Interviewer: A tyrosine stands out on a helix at this site, flanked by charged and oily side chains. The target is a Bet v I/Major latex protein domain-containing protein from Lithospermum erythrorhizon.

Its sequence: MGLRGKESKQIEIKCDDNLFFEVLRYGLSHVSKLSPETIQGCDLVEGQWGAVGCVICWNFNCDGKENVAKEMISVIDEKNRLMEFKVIEGDMMKAYKSFVSTFQSANNTVTWTIEYEKTNENVPNPTSLLELLAKITRDIDINHQAIPGLAANN

The starting 87-residue minibinder: MSEFFEFLSEEELEEINREMNKVRRTLFFGYLDVQEELEKAKEEGDEEAAREQERLKREIARALREFKKLRKEFKAEAREVRRARRR

A model of the two together, with the target as the first chain:
């Protein structure tokens, strides 16, 4: 039971994997409308939407508590529909020395993986943050399905 | 196999695909923006604005459906060109 941990969660989606990835890459500014219970704000602080190195400030709700965090997009792998987000600032850094989340979409399945190192042994595992990512994913998928021409059409 | 597709390089086929994905996400984002404006119009009791946003919403949905047909055709043609080149 070290301070380092890794957790993953898979979410089945009905939307096309490529479109879902495009929305995540270029449409993060719309997430507060797609998943308003989880995300209340999403502001570009540095860089450009859809580019490696951009920094996004998130205002989000996790377990009924408001949080602010800055994340940098550290990896974009178009071929594998994969994106890596690194927390670089915010209250989360009091609990975690490092926190990295990785999105990947394939075969109508989104996989979120979080890798972290806790600041101390009393910090609980961040399962609620992984569940928050899962809820955001489902909310995006539901909104896609409501629009003719965007549903999975494999 | 379309004669036009036979002259496209692999790089050109990939570029067309990227442009089509850009169109798809742009239309999706536009649909979300129209939905938001529609909700605002309803909350304000602006019936004329609400009708206009409903119309735009339908037009974007129509464009998405038509674009889906175009994408399927492109993907089928690209697949045939790639198969023929392996011979």
């Amino acid at each position: 039971m070290g301070l380092r941990g890794k957790e993953s969660k898979q979410i089945e989606i009905k939307c096309d994997d490529n479109l879902f990835f495009e929305v995540l890459r270029y449409g993060l500014s719309h997430v507060s409308k797609l998943s308003p219970e989880t995300i209340q704000g999403c502001d570009l602080v540095e860089g450009q939407w859809g580019a490696v190195g951009c920094v996004i400030c998130w205002n989000f709700n996790c377990d009924g508590k408001e949080n602010v965090a800055k994340e940098m997009i550290s990896v974009i792998d178009e071929k594998n529909r994969l994106m890596e987000f690194k927390v670089i600032e915010g209250d989360m850094m009091k609990a975690y020395k490092s926190f990295v989340s990785t999105f990947q979409s394939a075969n109508n399945t989104v996989t979120w993986t979080i890798e972290y190192e806790k600041t101390n042994e009393n910090v609980p595992n961040p399962t609620s943050l992984l569940e928050l990512l899962a809820k955001i994913t489902r909310d995006i998928d539901i909104n896609h399905q409501a629009i003719p021409g965007l549903a999975a059409n494999n | 196999m379309s004669e036009f597709f036979e002259f496209l390089s692999e790089e050109e086929l990939e570029e067309i695909n990227r442009e089509m994905n850009k169109v798809r996400r742009t239309l999706f984002f536009g649909y979300l923006d129209v939905q938001e404006e529609l909700e605002k119009a309803k909350e304000e009791g602006d019936e004329e604005a609400a009708r206009e946003q409903e119309r735009l919403k339908r037009e974007i949905a129509r464009a998405l459906r038509e674009f889906k047909k175009l994408r399927k055709e492109f993907k089928a043609e690209a697949r045939e060109v790639r198969r023929a080149r392996r011979r």

How are changes judged?

Designer: Each effect rests on a model's assessment of a predicted interface, so structures and outcomes are computed, not measured. Every design is compared with the template, the best binder so far.

Interviewer: Binder R25, on helix 2, touches target Y26 and salt-bridges E22. Is R25L harmful or helpful?

Designer: Harmful, by prediction. Leucine meets target E22 and V23 but loses Y26 and the bridge, suggesting that reach matters.

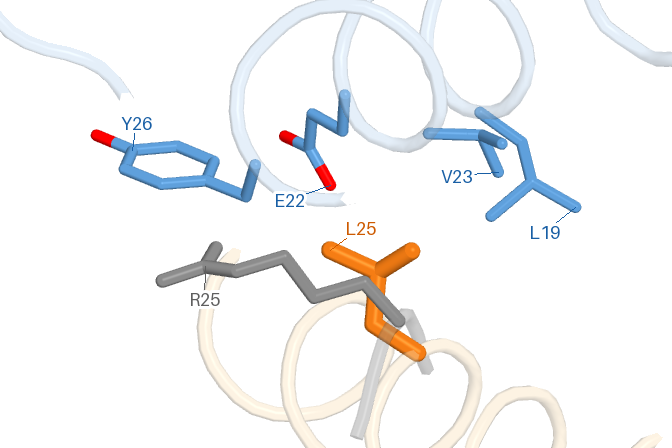
R25L beside target E22, V23 and Y26, with the old side chain gray, the new orange and the target blue. These views use one predicted model apiece and draw its polar contacts as dashes; the description keeps to bonds found in a majority of the models.

Interviewer: Would you expect R25W, replacing that same arginine, to loosen the hold?

Designer: No, the predicted hold is about unchanged. Tryptophan touches both target E22 and Y26, and binder R71 gains a bridge to target D16. Spanning both residues may matter more than charge. The template keeps arginine.

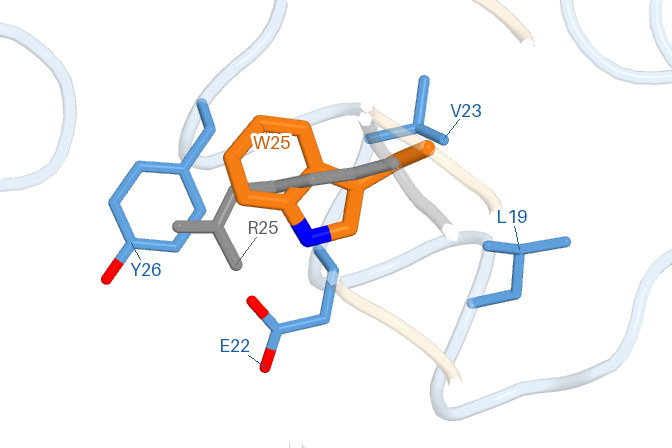
R25W beside target E22 and Y26.

Interviewer: Binder F29 lies against target V23, Y26, G27 and H30. What is expected of F29Y?

Designer: Probably greatly diminished binding, with no reliable placement. The added hydroxyl may not fit so close to the target helix.

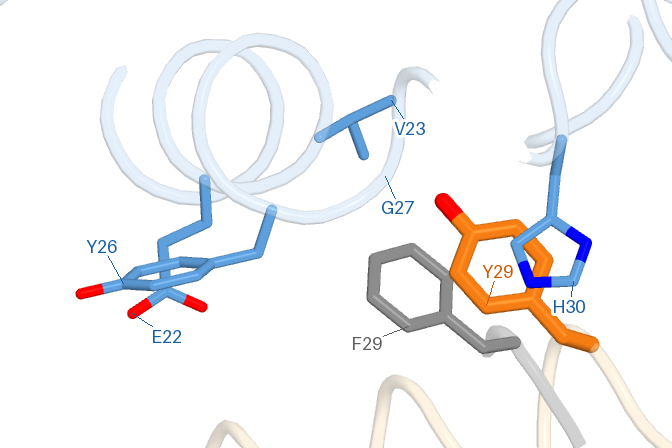
F29Y near target V23, Y26, G27 and H30.

Interviewer: F29Y now joins N21A and F28N. Binder N21 grazes target E22, while F28 covers target V23, I147 and L150. Which way does binding move?

Designer: Sharply downward in the model, again without a trustworthy arrangement. F29Y could suffice, so its companions cannot be judged.

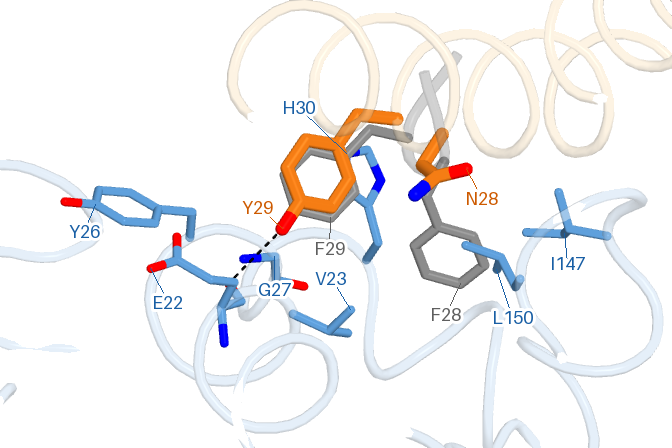
F29Y and F28N near target V23, H30 and I147.

Interviewer: R25T and F28V shorten two contacting residues, and G30A alters one without a steady partner. Harmful or helpful?

Designer: Predicted harmful. Threonine keeps only target Y26, and valine only L150. New contacts earlier in the binder's helix apparently cannot repay the lost central packing.

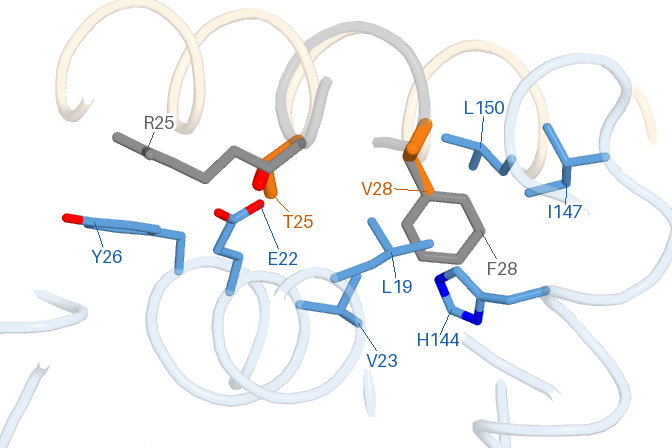
F28V and R25T near target V23, Y26 and L150.

Interviewer: Binder K22 has no regular partner. Would K22F with R25L and F28V loosen the hold?

Designer: Yes, the predicted hold loosens greatly. No dependable complex emerges, so contacts cannot explain why.

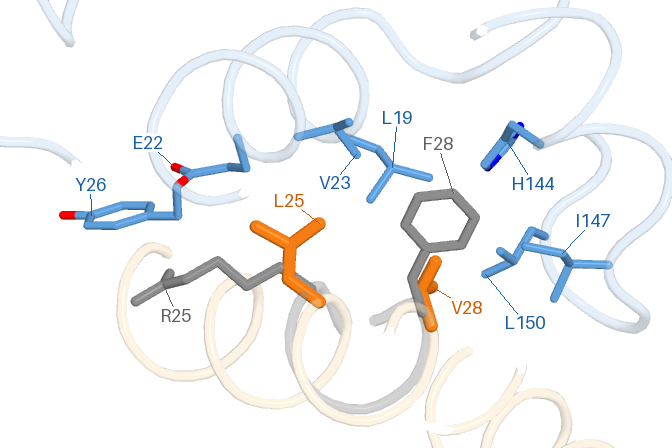
R25L and F28V near target E22, Y26 and I147.

Interviewer: Binder E36 salt-bridges target K33, and L64, on binder helix 3, touches target G149 and L150. What should E36L with L64Y do?

Designer: Probably diminish binding. Leucine touches target K33 without pairing charges, and tyrosine keeps only L150. Either loss could be responsible.

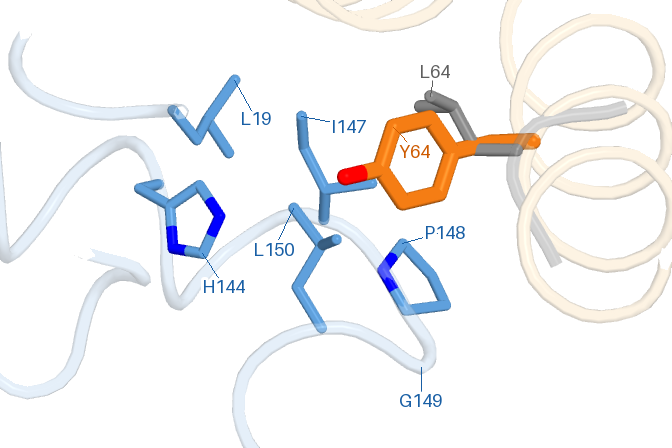
L64Y beside target G149 and L150.

Interviewer: Binder L32 rests on target H30 and L34. Which direction for L32I?

Designer: Upward: predicted binding improves, and L32I enters the template. Isoleucine keeps both partners and adds target K33, while binder D33 gains a hydrogen bond to target H30. Branching nearer the backbone may fit this helix surface better.

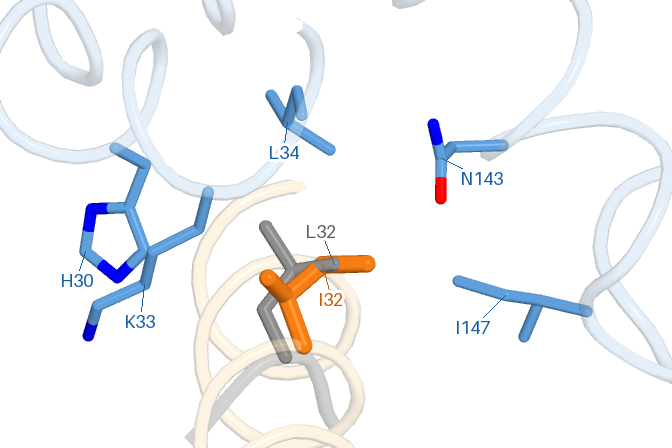
L32I beside target H30, K33 and L34.

Interviewer: Binder F28 now also reaches target L34 and H144, while binder V34 has no steady contact. Do R25T, F28V and V34A harm or help?

Designer: They harm the modelled complex. Threonine retains only target Y26, and valine only H144 and L150. The smaller side chains probably leave the site underfilled.

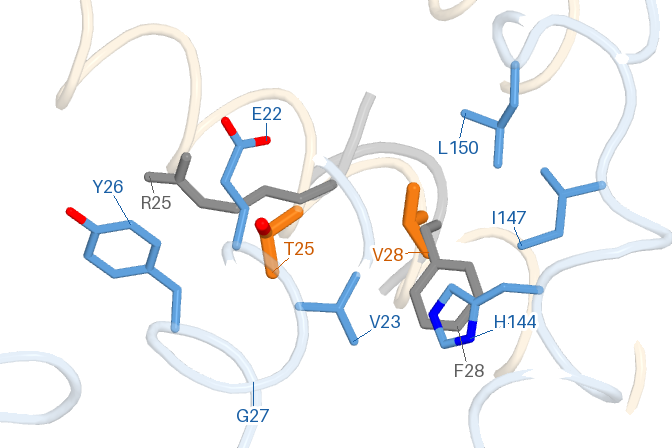
F28V and R25T near target Y26, H144 and L150.

Interviewer: Would R25N, replacing the arginine across target E22 and Y26, loosen the hold?

Designer: Yes, it is predicted to loosen. Asparagine merely brushes target E22 and V23, and both bridges to target D16 disappear. Polarity seems no substitute for reach.

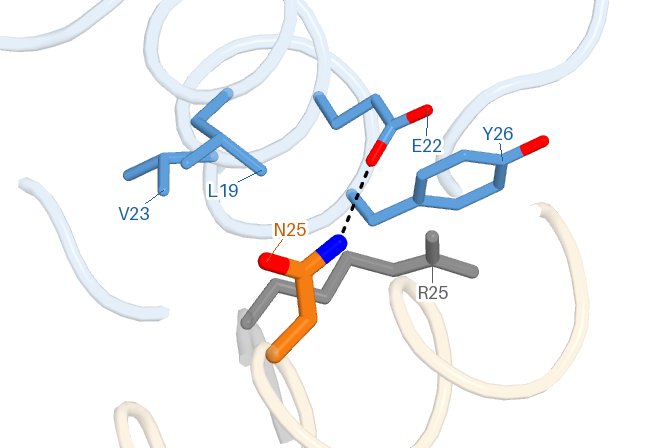
R25N beside target E22, V23 and Y26.

Interviewer: What is expected of K22R, where the lysine lacks a lasting contact?

Designer: Probably unchanged binding. Arginine finds no steady partner either, and the template stays.

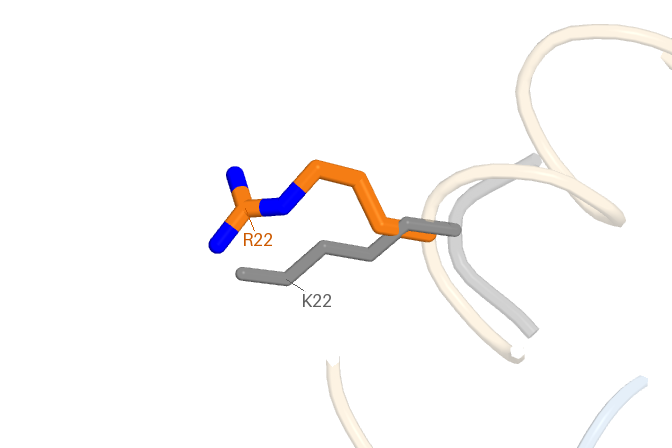
K22R, with no target residue close enough to draw.

Interviewer: And the direction for R25T alone, at the contact with target E22 and Y26?

Designer: Downward: computed binding deteriorates. Threonine touches only target V23, and binder I32 loses target H30. Again the side chain looks too short.

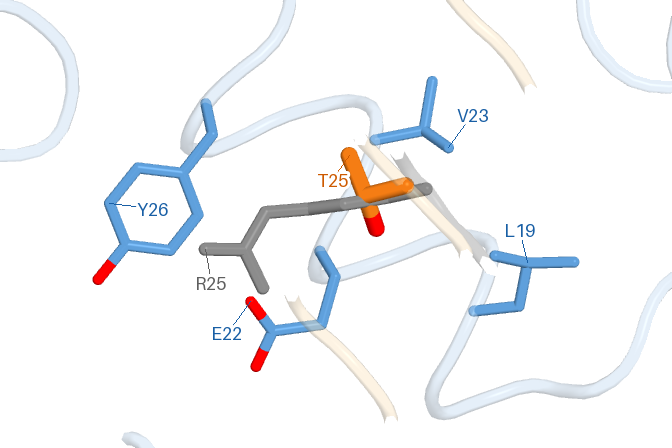
R25T beside target E22, V23 and Y26.

Interviewer: F29L replaces the ring against target V23, Y26, G27 and H30, and E36D shortens the acid bridging target K33. Harmful or helpful?

Designer: Helpful, by prediction, and both join the template. Leucine keeps target G27 and H30, and aspartate touches K33 without bridging. Binder R25, F28 and D33 gain packing, so trimming may let neighbours settle closer, though neither change earns separate credit.

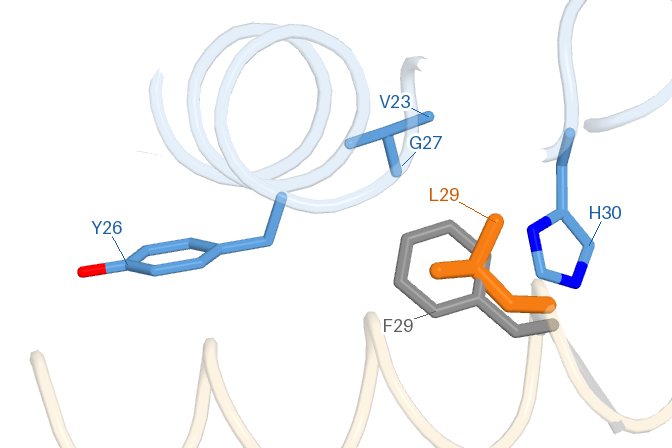
F29L beside target G27 and H30.

Interviewer: Binder N21 and K22 only skim the target, while R24 bridges target D16 and touches L19. Would N21W, K22R and R24Y loosen the hold?

Designer: No, the predicted hold tightens, and all three are kept. Tryptophan covers target D16, N18 and L19, and arginine meets E22. Tyrosine lies against target L19 and H144, hydrogen-bonding to the histidine. Broad aromatic packing plausibly outweighs the lost bridge.

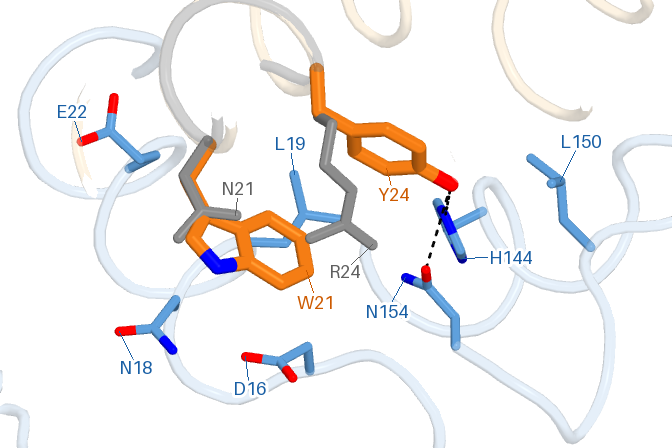
R24Y and N21W near target D16, N18, L19 and H144.

Interviewer: What should Y24R do, undoing just that tyrosine against target L19 and H144?

Designer: Probably diminish binding. Arginine touches target L19 and L150 but misses H144, and binder R65 loses its hydrogen bond to the target's P148 backbone. This isolates a contribution from tyrosine, plausibly through the histidine.

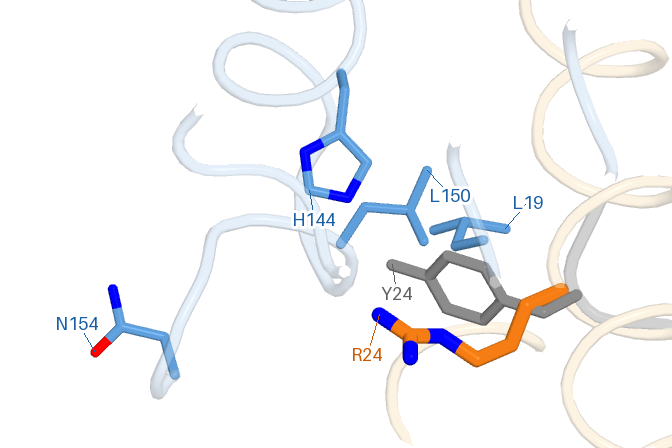
Y24R beside target L19, H144 and L150.

Interviewer: Binder F28 spans target V23, L34, N143, H144 and I147, while binder L64 and R65 contact the target loop from I147 to L150. Which direction for F28M, L64F and R65E?

Designer: Steeply downward in the prediction, and the binder shifts. Methionine loses target V23 and N143, phenylalanine adds G149, and glutamate loses the P148 bond. Losing either the central ring or the loop anchor could explain it.

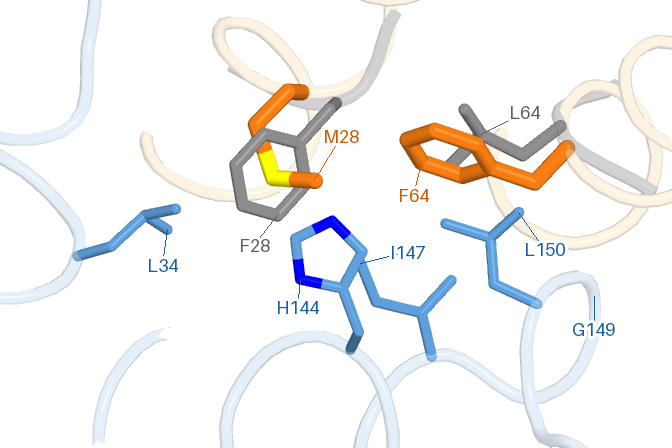
F28M and L64F near target L34, I147 and L150, with the old binder laid onto the new pose.

Interviewer: Binder D33 hydrogen-bonds to target H30 and bridges target K33. Is D33N with F28M harmful or helpful?

Designer: Very harmful, by prediction. The binder moves, methionine keeps only target N143 and I147, and asparagine has no stable partner. Lost charge pairing and lost ring packing may both contribute.

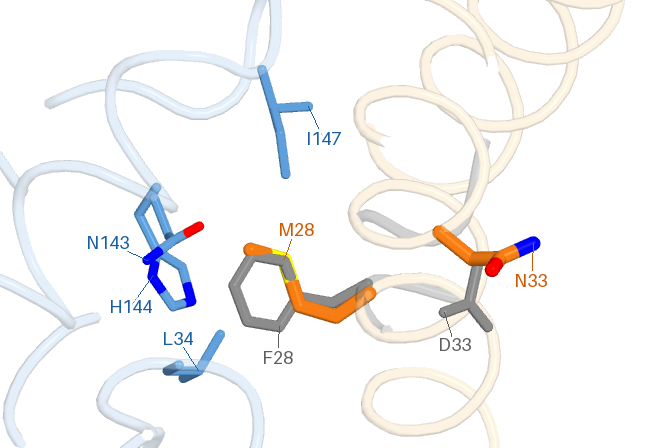
F28M and D33N near target N143 and I147, with the old binder laid onto the new pose.

Interviewer: Y24F removes the hydroxyl near target H144, and K68F replaces a lysine touching target N154. Would they loosen the hold?

Designer: Yes, greatly, in the model. The binder repositions, with its F24 on target L19, V23 and I147, and its F68 along the target loop. The missing H144 bond may matter, but so may the new ring at 68.

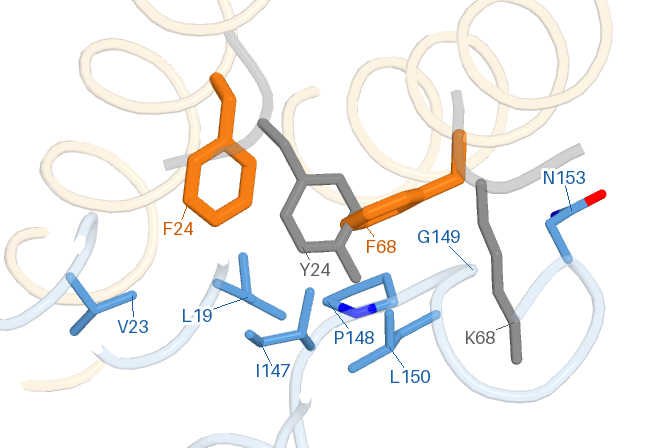
K68F and Y24F near target L19, I147 and L150.

Interviewer: Which design is best overall?

Designer: The one carrying N21W, K22R, R24Y, F29L, L32I and E36D. It is predicted to bind far better than the start, with a confidently modelled interface.

Its sequence: MSEFFEFLSEEELEEINREMWRVYRTLFLGYIDVQDELEKAKEEGDEEAAREQERLKREIARALREFKKLRKEFKAEAREVRRARRR

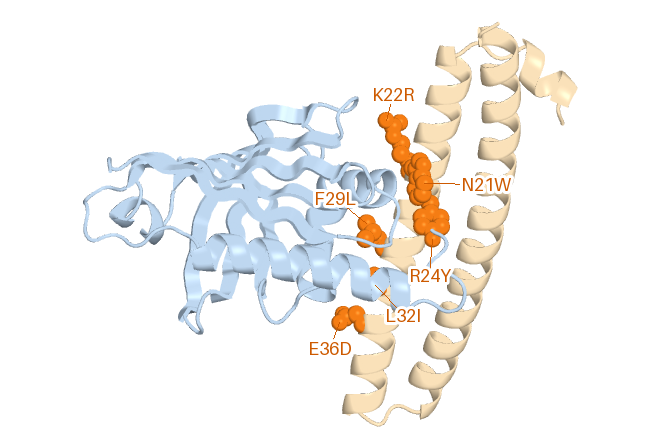
The whole final complex, target pale blue and binder pale orange, with side chains that differ from the start as orange spheres.

Interviewer: What does this target want from a binder?

Designer: The predictions favor an interface carried by binder helix 2. Its Y24 offers a ring and a hydrogen bond to target H144, and position 25 needs the reach of arginine or tryptophan to span target E22 and Y26. Isoleucine suits position 32.

Evidence from combined changes also supports a broad ring at binder 21, phenylalanine at 28, leucine at 29, and aspartates at 33 and 36 facing target K33. On helix 3, binder L64 and R65 supply oily packing and a backbone hydrogen bond to the target loop.

The predictions argue against shorter side chains at 25, tyrosine at 29, and combinations that strip the ring from 28 or the hydroxyl from 24.